A phenylalanine sat on a helix of the target, an XRE family transcriptional regulator from Pseudomonadota, in the middle of a largely hydrophobic stretch. The site also took in an arginine-bearing N-terminus and some glycine-containing turns.

The target sequence: MGTRIRDKHKEWIKKPAYRQAYEALAPEFEIASAVIEARMRAGLSQAALARKIGTKQPAIARIEGGKLPSTATLQRIAKATGSKLRIRLEAAEAER

The binder, an antibody Fv, started as: VH: QVQLVQSGAEVKKPGASVKVSCKASGYTFTFFLINWVRQAPGQGLEWIGVIFELFGVTWLDQKFKDRVTITVDKSTSTAYMELSSLRSEDTAVYYCARNNVFLGSFDYWGQGTLVTVSS VL: EIVLTQSPATLSLSPGERATLSCRASESLSDKRRNYLNWFQQKPGQPPKLLIHAAKFLQSGVPSRFSGSGSGTDFTLTISSLEPEDFAVYFCQQQYEVPLTFGGGTKVEIK

Predicted complex (target, then binder):
Amino acid sequence: MGTRIRDKHKEWIKKPAYRQAYEALAPEFEIASAVIEARMRAGLSQAALARKIGTKQPAIARIEGGKLPSTATLQRIAKATGSKLRIRLEAAEAER
Amino acid sequence: QVQLVQSGAEVKKPGASVKVSCKASGYTFTFFLINWVRQAPGQGLEWIGVIFELFGVTWLDQKFKDRVTITVDKSTSTAYMELSSLRSEDTAVYYCARNNVFLGSFDYWGQGTLVTVSS
Amino acid sequence: EIVLTQSPATLSLSPGERATLSCRASESLSDKRRNYLNWFQQKPGQPPKLLIHAAKFLQSGVPSRFSGSGSGTDFTLTISSLEPEDFAVYFCQQQYEVPLTFGGGTKVEIK
Repeated sequence: MGTRIRDKHKEWIKKPAYRQAYEALAPEFEIASAVIEARMRAGLSQAALARKIGTKQPAIARIEGGKLPSTATLQRIAKATGSKLRIRLEAAEAER
Repeated sequence: QVQLVQSGAEVKKPGASVKVSCKASGYTFTFFLINWVRQAPGQGLEWIGVIFELFGVTWLDQKFKDRVTITVDKSTSTAYMELSSLRSEDTAVYYCARNNVFLGSFDYWGQGTLVTVSS
Repeated sequence: EIVLTQSPATLSLSPGERATLSCRASESLSDKRRNYLNWFQQKPGQPPKLLIHAAKFLQSGVPSRFSGSGSGTDFTLTISSLEPEDFAVYFCQQQYEVPLTFGGGTKVEIK
């Protein structure tokens, strides 16, 4: 198995400074990753996805680079990629 | 417009150190890594290492581990690669290149910095 | 580390011809999600330019005459009809494991 930054996340999240910085940006990380995965799963280039949702390729590139999209944009991306959009606010876990 | 602009060419003697800079502009550092890659004259490309700009965490090719330091200055959006104990075989063009942490695409590259090591 | 072997080393062709470039990996570059193989073009005195990401996804601004295919250990870059600006060196690169590695390159030159 190759070593990718995603595989190292589990080790690094144990470091307090890394975890604090990650938690401050977790929605950005999760949404960018989800959009990338949905697009690639659908076999679409950024330009092709942009055309399907009525925008330009730079807009897709910015979302995949961490710019938070609107919920409406996420819904269009989900439809264009054959995905379902589900959003949850989960209760915070008590400290152990 | 995304740009990576590197510092100018360097001529060094064996045993010295060199520090190459790579100033990023036109994007935010949220999900991008800065990689360092070198190319000796007439040779292929060789990956040196990577820094995740946001957190300052690094990965290096094992063969450079003792001689290379990769850092970032977030206030100036500039990454640095310092190579110490220079040898003649370190003569190469040194490139920085960004990639999205989730894609690994290497979509933008710096113009390259020629480092010449000669006695 | 993963070795990438490109063939042929040199491909001598004329404008308008089809170019087929091969990249073979010493280990599979694929998992359930994607193929971790990129293609780059490099001209003298210039940095590499990304053409194809994840084996088959065309990078923005790259002409549609470029395409990529393959999975596992065998990958192909195809230029359907060579233009004068396509005579350059082409490298594959793996993103499957660190250290990241490149192939030795295929020089596409004018016949």

All structures and binding effects here came from computation, not measurement. Numbering runs sequentially along each chain rather than following an antibody scheme, and "the parent" means the best design at the time.

The first step paired heavy-chain Leu54Trp with light-chain Glu97Leu. The original leucine lay against target Leu25, and the glutamate against target Gly2. The pair was expected to leave the complex about as stable as before, so the parent stayed. The tryptophan still met target Leu25, while the new leucine reached target Thr3 and Arg4. The bigger ring apparently found nothing extra to hold.

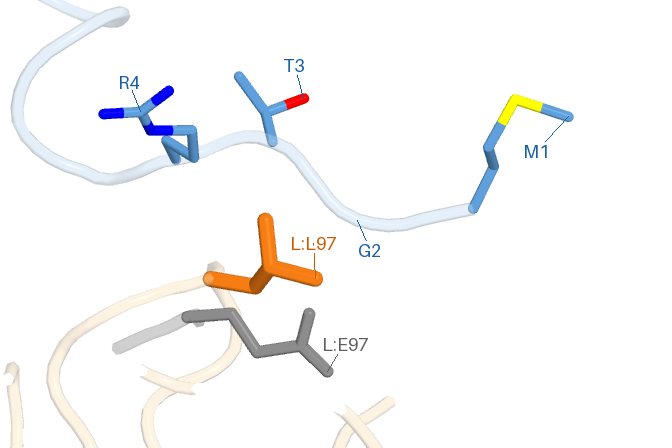
Light-chain Glu97Leu beside target Gly2, Thr3 and Arg4, with the old side chain in gray, the new one in orange and the target in blue. Throughout, dashed lines are the polar contacts of just the one model drawn; some don't hold up in repeat predictions, and the text doesn't count them.

Heavy-chain Phe55Leu replaced a ring nestled among target Tyr18, Ala21, Tyr22 and Phe29, the phenylalanine in that hydrophobic stretch. The predicted consequence was preserved binding, and the mutation was not kept. Leucine lost Phe29 but held the rest, suggesting that a smaller hydrophobe could do most of this job.

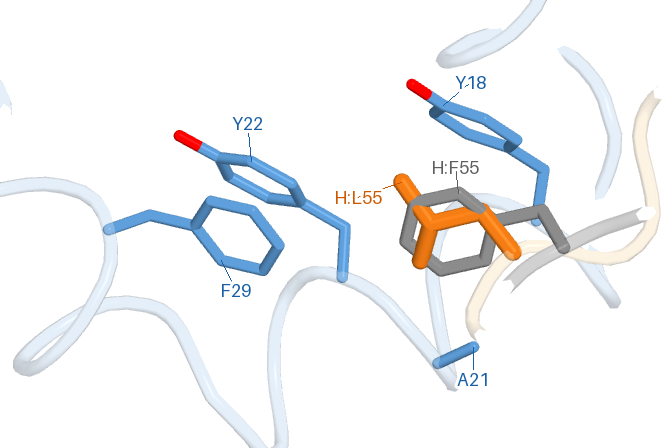
Heavy-chain Phe55Leu among target Tyr18, Ala21, Tyr22 and Phe29.

Light-chain Glu97Val revisited the glutamate next to target Gly2. In the modelling, this variant bound about as strongly as the parent, which remained. Valine touched target Gly2, Thr3 and Arg4, and light-chain Tyr36 gained a hydrogen bond to target Arg6. The added contacts brought no evident benefit.

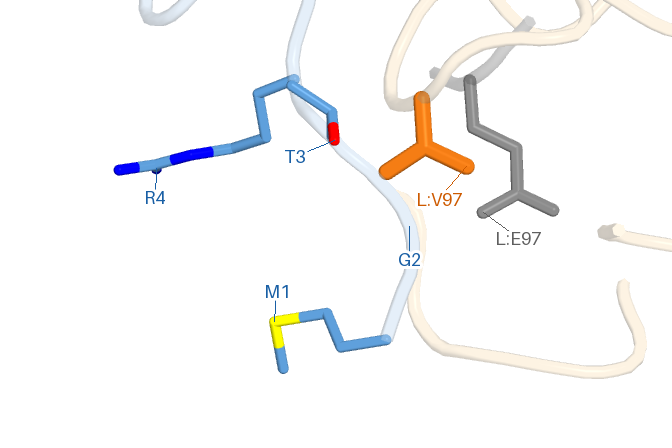
Light-chain Glu97Val with target Met1 through Arg4.

Next came heavy-chain Asn99Gly and Leu103Ala with light-chain Arg33Tyr. The asparagine had no stable partner, the leucine touched target Ile36, and the arginine formed a salt bridge with target Glu37 while sitting near the like-charged target Arg6. The trio was expected to weaken the complex and was dropped. Tyrosine rested on target Arg41, alanine only grazed target Ile36 and Met40, and heavy-chain Phe31 lost target Ala32. The missing salt bridge was one plausible cost, and a loop loosened by glycine another.

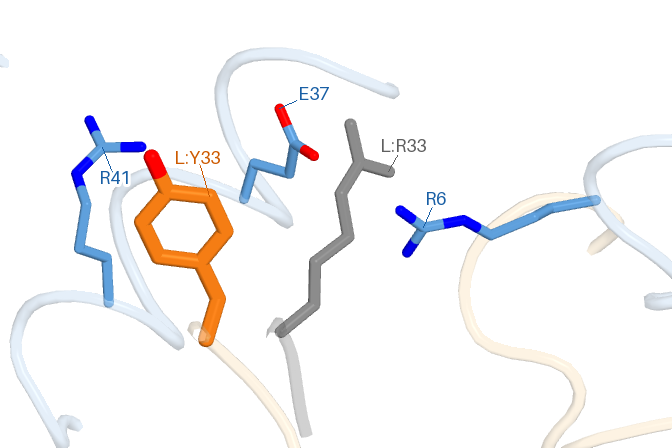
Light-chain Arg33Tyr near target Arg6, Glu37 and Arg41.

Light-chain Phe57Tyr added a hydroxyl to a ring lying on target Met40, Gly43 and Leu44. The computed result was weaker binding, so the parent stood. Tyrosine hydrogen-bonded to the Met40 backbone but let go of Leu44, and light-chain Arg34 lost its salt bridge to target Glu37. Fitting in the longer, more polar side chain may have disturbed its neighbours.

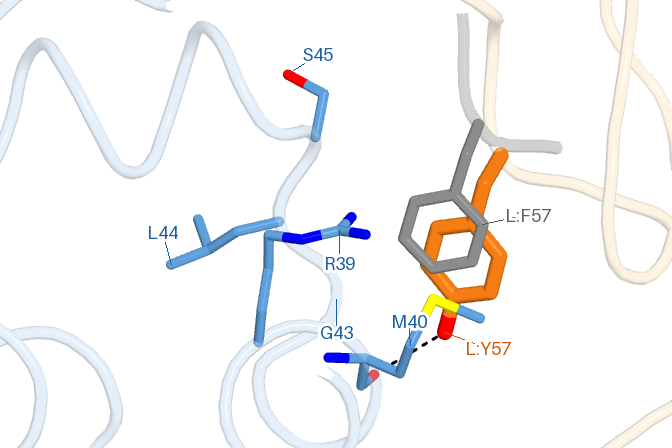
Light-chain Phe57Tyr against target Met40, Gly43 and Leu44.

Another step combined heavy-chain Phe31Pro, Phe32His and Phe55Tyr. Phe31 had spanned target Glu28, Phe29, Ala32, Gly65 and Gly66, Phe32 had shared Gly65, and Phe55 had occupied the patch around target Tyr18. This variant was predicted to bind far less strongly than the parent and was discarded. It could not be placed reliably on the target, so no new contacts could be read. Replacing the broad ring at position 31 with backbone-restricting proline was a reasonable suspect, though never tested alone.

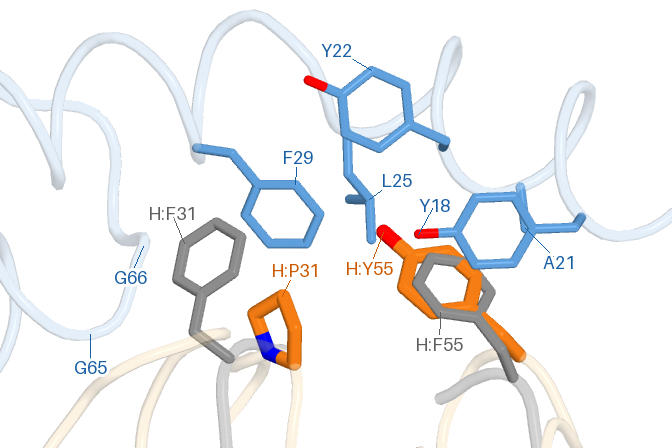
Heavy-chain Phe55Tyr and Phe31Pro with target Tyr18, Tyr22, Phe29 and Gly65.

Light-chain Phe57Ile returned to the ring on target Met40, Gly43 and Leu44. It was expected to strengthen the complex, and the variant became the parent. Isoleucine kept Met40 and Gly43, while light-chain Ser60 traded its contact with target Gln57 for a hydrogen bond to the backbone of target Ala47. Since tyrosine and isoleucine both gave up Leu44, that loss could not explain their difference. A compact hydrophobe probably let this loop settle more comfortably.

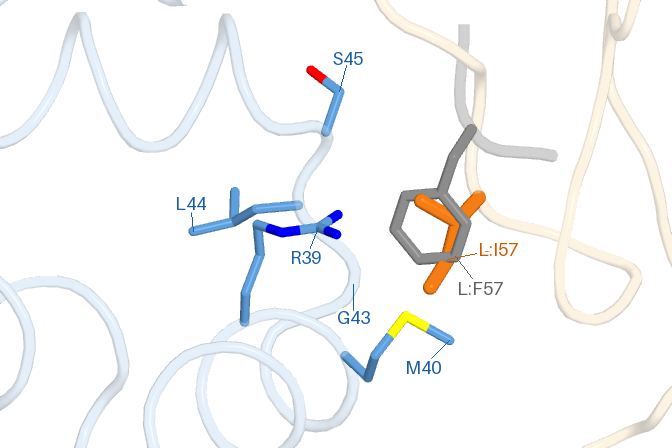
Light-chain Phe57Ile against target Met40, Gly43 and Leu44.

Heavy-chain Leu103Ala was then tried alone, trimming a leucine that now leaned on target Met40. The predicted effect was little change in binding, and the parent was retained. Alanine sat against target Ile36 instead, so bulk seemed optional here.

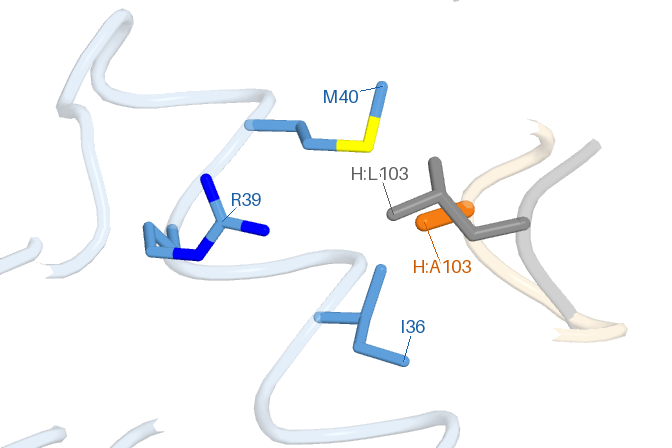
Heavy-chain Leu103Ala facing target Ile36, Arg39 and Met40.

Light-chain Leu58Ile altered a residue that only brushed target Ser45. The variant's modelled binding roughly matched the parent's, and it was set aside. Isoleucine remained just as peripheral, which probably explained the indifference, although light-chain Leu100 picked up target Ile5.

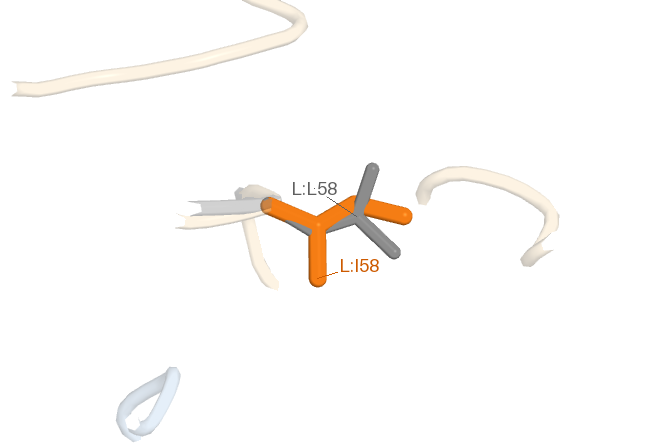
Light-chain Leu58Ile, with no target residue near enough to draw.

Heavy-chain Thr28Trp came with light-chain Arg34Tyr and Leu58Asp. The threonine had skimmed target Gly65 and the leucine target Ser45, whereas the arginine had paired with target Glu37 and lain along Met40. Together they were expected to weaken the complex, and none was kept. Tryptophan found no lasting partner, aspartate stayed marginal, and tyrosine retained only Met40. Losing the charge pair was the most visible explanation, though the other mutations could have contributed.

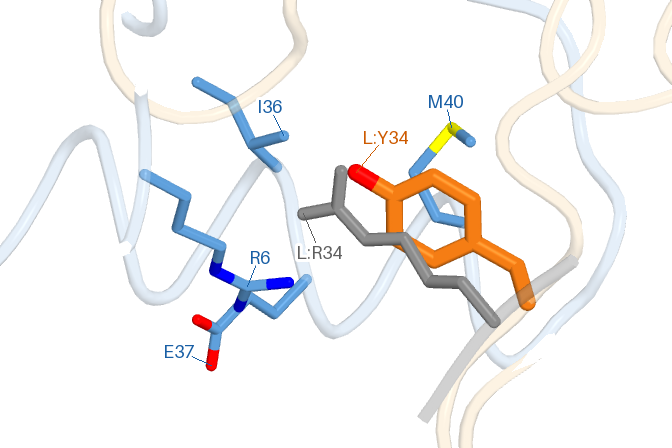
Light-chain Arg34Tyr near target Glu37 and Met40.

Heavy-chain Leu103Ala was next paired with light-chain Glu97Asp. In this parent, the leucine touched target Met40 and the glutamate target Gly2, Thr3 and Arg4. The computed outcome was essentially unchanged binding, leaving the parent in place. Alanine again met target Ile36, and aspartate hydrogen-bonded to the backbone of Thr3 and Arg4. Such bonds may merely have replaced ones made with water.

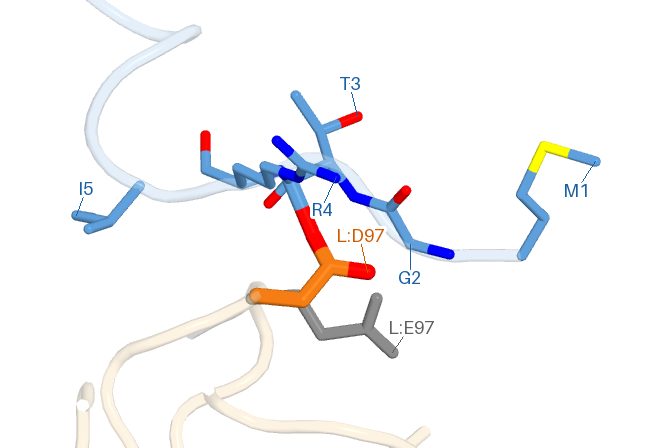
Light-chain Glu97Asp alongside target Met1 through Ile5.

The following step joined heavy-chain Leu103Ala and Gly104Glu to light-chain Leu100Phe. Of the old residues, only heavy-chain Leu103 had a consistent partner, target Met40. The variant was predicted to bind more strongly than the parent, and all three mutations were carried forward. Phenylalanine reached target Ile5, alanine met target Ile36, and glutamate made no stable contact, while heavy-chain Val57 lost a contact with target Tyr18. With the alanine neutral on its own, the new ring was an appealing explanation, but an indirect effect of the glutamate remained possible.

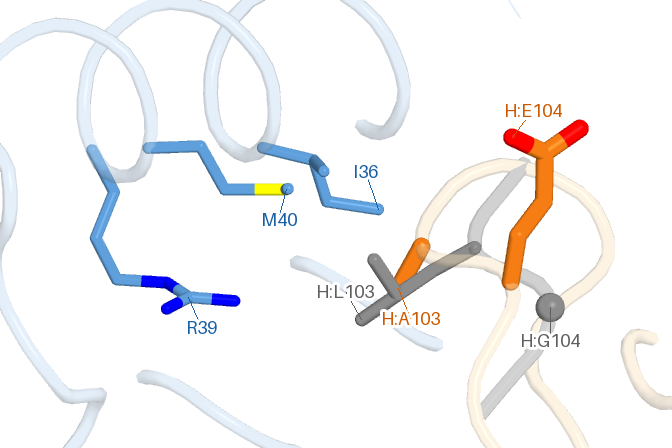
Heavy-chain Leu103Ala and Gly104Glu with target Ile36, Arg39 and Met40.

Light-chain Ser60Arg, Tyr96Thr and Phe100Asp followed. The serine had hydrogen-bonded to the backbone of target Gln46 and Ala47, the tyrosine had held target Arg4 through packing and hydrogen bonds, and the phenylalanine had covered target Ile5. The set was expected to weaken the complex and was not adopted. Arginine bonded to target Gln57, and threonine scarcely reached the target. Aspartate formed a salt bridge with target Arg4, but light-chain Asp31 lost its own. The new polar contacts apparently did not repay the packing and bonds surrendered.

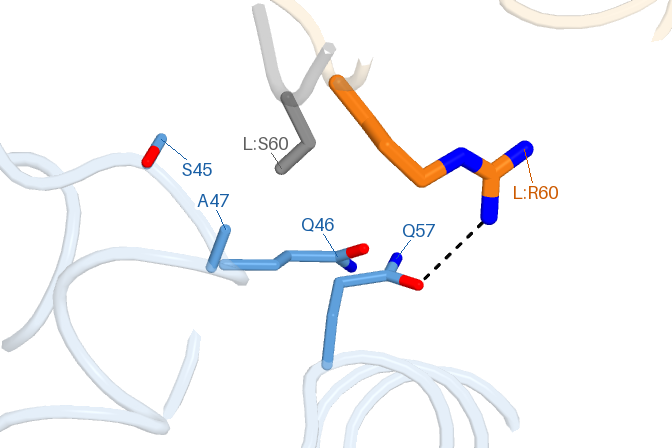
Light-chain Ser60Arg near target Gln46, Ala47 and Gln57.

Heavy-chain Phe102Pro with light-chain Arg34Tyr replaced a ring seated on target Phe29, Ala32, Ser33 and Ile36, and an arginine engaging target Glu37 and Met40. The predicted consequence was much weaker binding, so the parent stayed. Proline kept Ser33 and Ile36, and its backbone bonded to target Arg6, but the contacts with Phe29 and Ala32 vanished. Tyrosine again held only Met40, and heavy-chain Asn100 lost its hydrogen bond to the backbone of target Glu64. Removing both a ring and a salt bridge probably unsettled the grip on this helix.

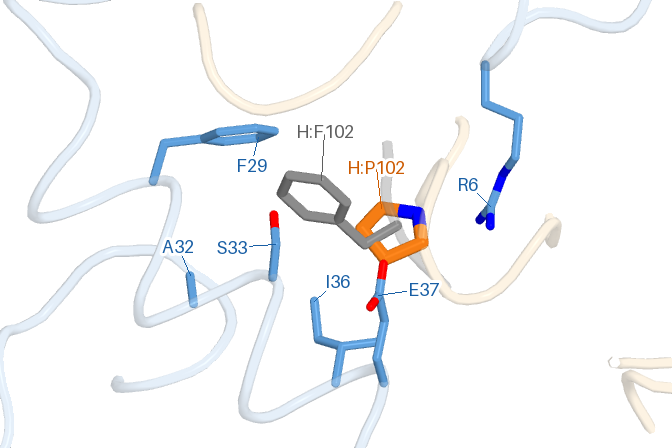
Heavy-chain Phe102Pro against target Phe29, Ala32, Ser33 and Ile36.

Heavy-chain Phe31Lys and Val57Ile were combined with light-chain Asp31Glu. The phenylalanine had covered target Glu28, Phe29, Gly65 and Gly66, the valine had touched target Trp12, and the aspartate had formed salt bridges with target Arg4 and Arg6. As modelled, the variant bound far less strongly than the parent and was dropped. No trustworthy arrangement of the complex emerged, so contacts could not explain the result. As in the earlier step that removed heavy-chain Phe31, suspicion fell on the lost ring without isolating it.

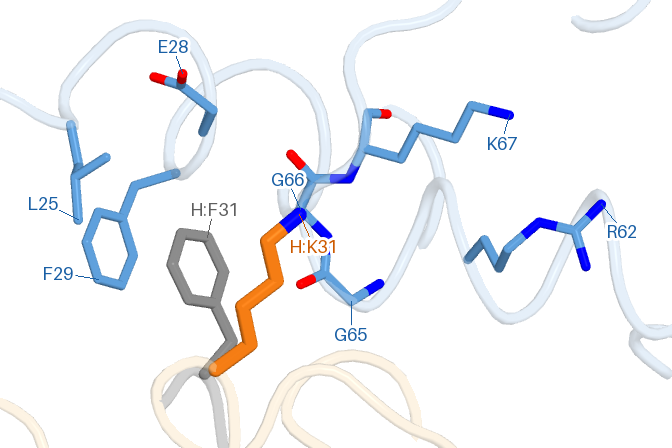
Heavy-chain Phe31Lys, overlaid on the parent's pose, with target Glu28, Phe29, Gly65 and Gly66.

Heavy-chain Glu53Val and Val101Met changed residues with no persistent hold on the target. The pair was expected to strengthen the complex, and both entered the parent. The new valine still had no partner, methionine only grazed target Tyr22, and light-chain Tyr96 lost a hydrogen bond to target Arg4. The contacts did not account for the gain. Removing a charge from a loop facing hydrophobic surface might have helped.

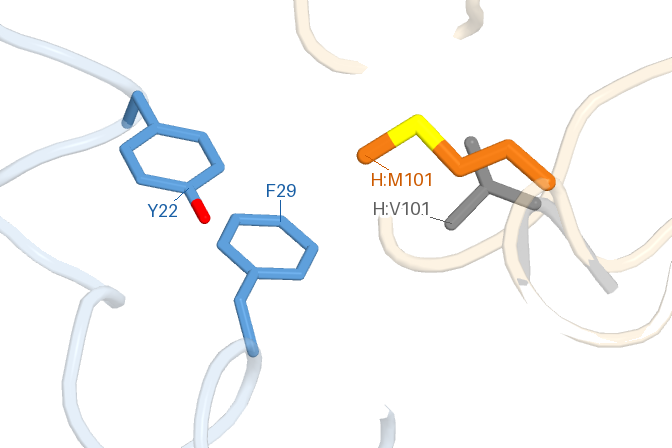
Heavy-chain Val101Met near target Tyr22 and Phe29.

Heavy-chain Thr30Leu and light-chain Asp31Tyr replaced a threonine with no regular contact and the aspartate paired with target Arg4 and Arg6. The computed result was greatly weakened binding, and neither was kept. Leucine reached target Leu25 and tyrosine lay against Arg6, but the salt bridges were gone, and heavy-chain Phe102 slipped off target Ile36. The target's arginines probably needed a countercharge that tyrosine could not supply.

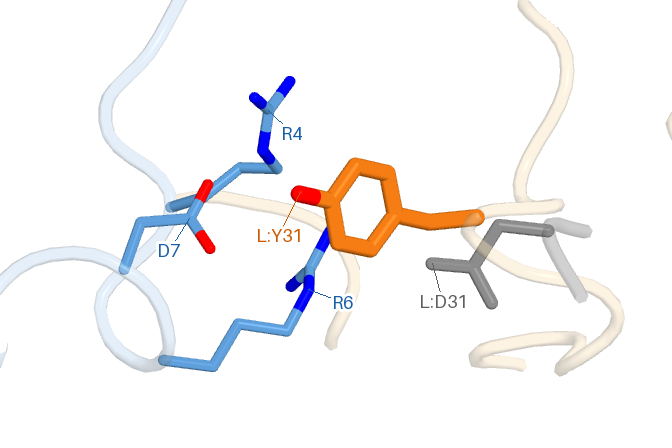
Light-chain Asp31Tyr beside target Arg4, Arg6 and Asp7.

The best design overall carried heavy-chain Glu53Val, Val101Met, Leu103Ala and Gly104Glu, plus light-chain Phe57Ile and Leu100Phe. Its predicted binding was far better than that of the starting antibody.

Its sequence: VH: QVQLVQSGAEVKKPGASVKVSCKASGYTFTFFLINWVRQAPGQGLEWIGVIFVLFGVTWLDQKFKDRVTITVDKSTSTAYMELSSLRSEDTAVYYCARNNMFAESFDYWGQGTLVTVSS VL: EIVLTQSPATLSLSPGERATLSCRASESLSDKRRNYLNWFQQKPGQPPKLLIHAAKILQSGVPSRFSGSGSGTDFTLTISSLEPEDFAVYFCQQQYEVPFTFGGGTKVEIK

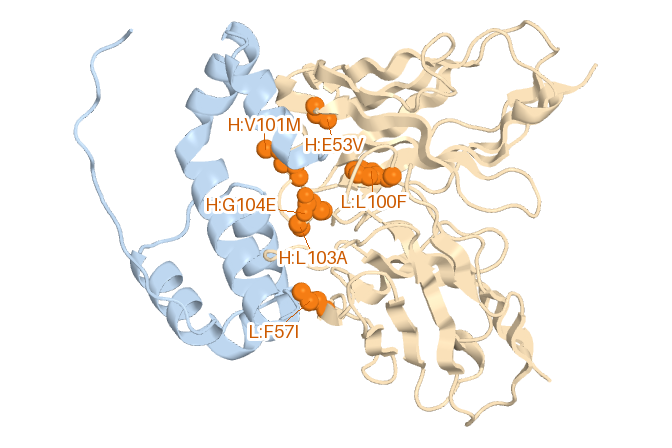
The whole final complex, with the target in pale blue, the binder in pale orange and side chains that differ from the start as orange spheres.

So what did this target want? The predictions favored aromatic rings at heavy-chain 31 and 102 around target Phe29, supported by hydrophobes at heavy-chain 54 and 55, where size was more negotiable. They also favored matched charges: light-chain Asp31 for target Arg4 and Arg6, and light-chain Arg33 and Arg34 for target Glu37. The case for those rings and charges came from combined mutations, so each one's share remained uncertain.

The cleanest preference was at light-chain 57, where isoleucine suited target Met40 and Gly43 better than either aromatic. Phenylalanine at light-chain 100, against target Ile5, belonged to a favored combination, as did valine and methionine at heavy-chain 53 and 101, which hardly met the target. Heavy-chain 103 and light-chain 97 were tolerant. The changes to avoid, by these predictions, were trading the central rings for proline or lysine, swapping salt-bridging residues for tyrosine, and giving up hydrophobic packing for new polar contacts.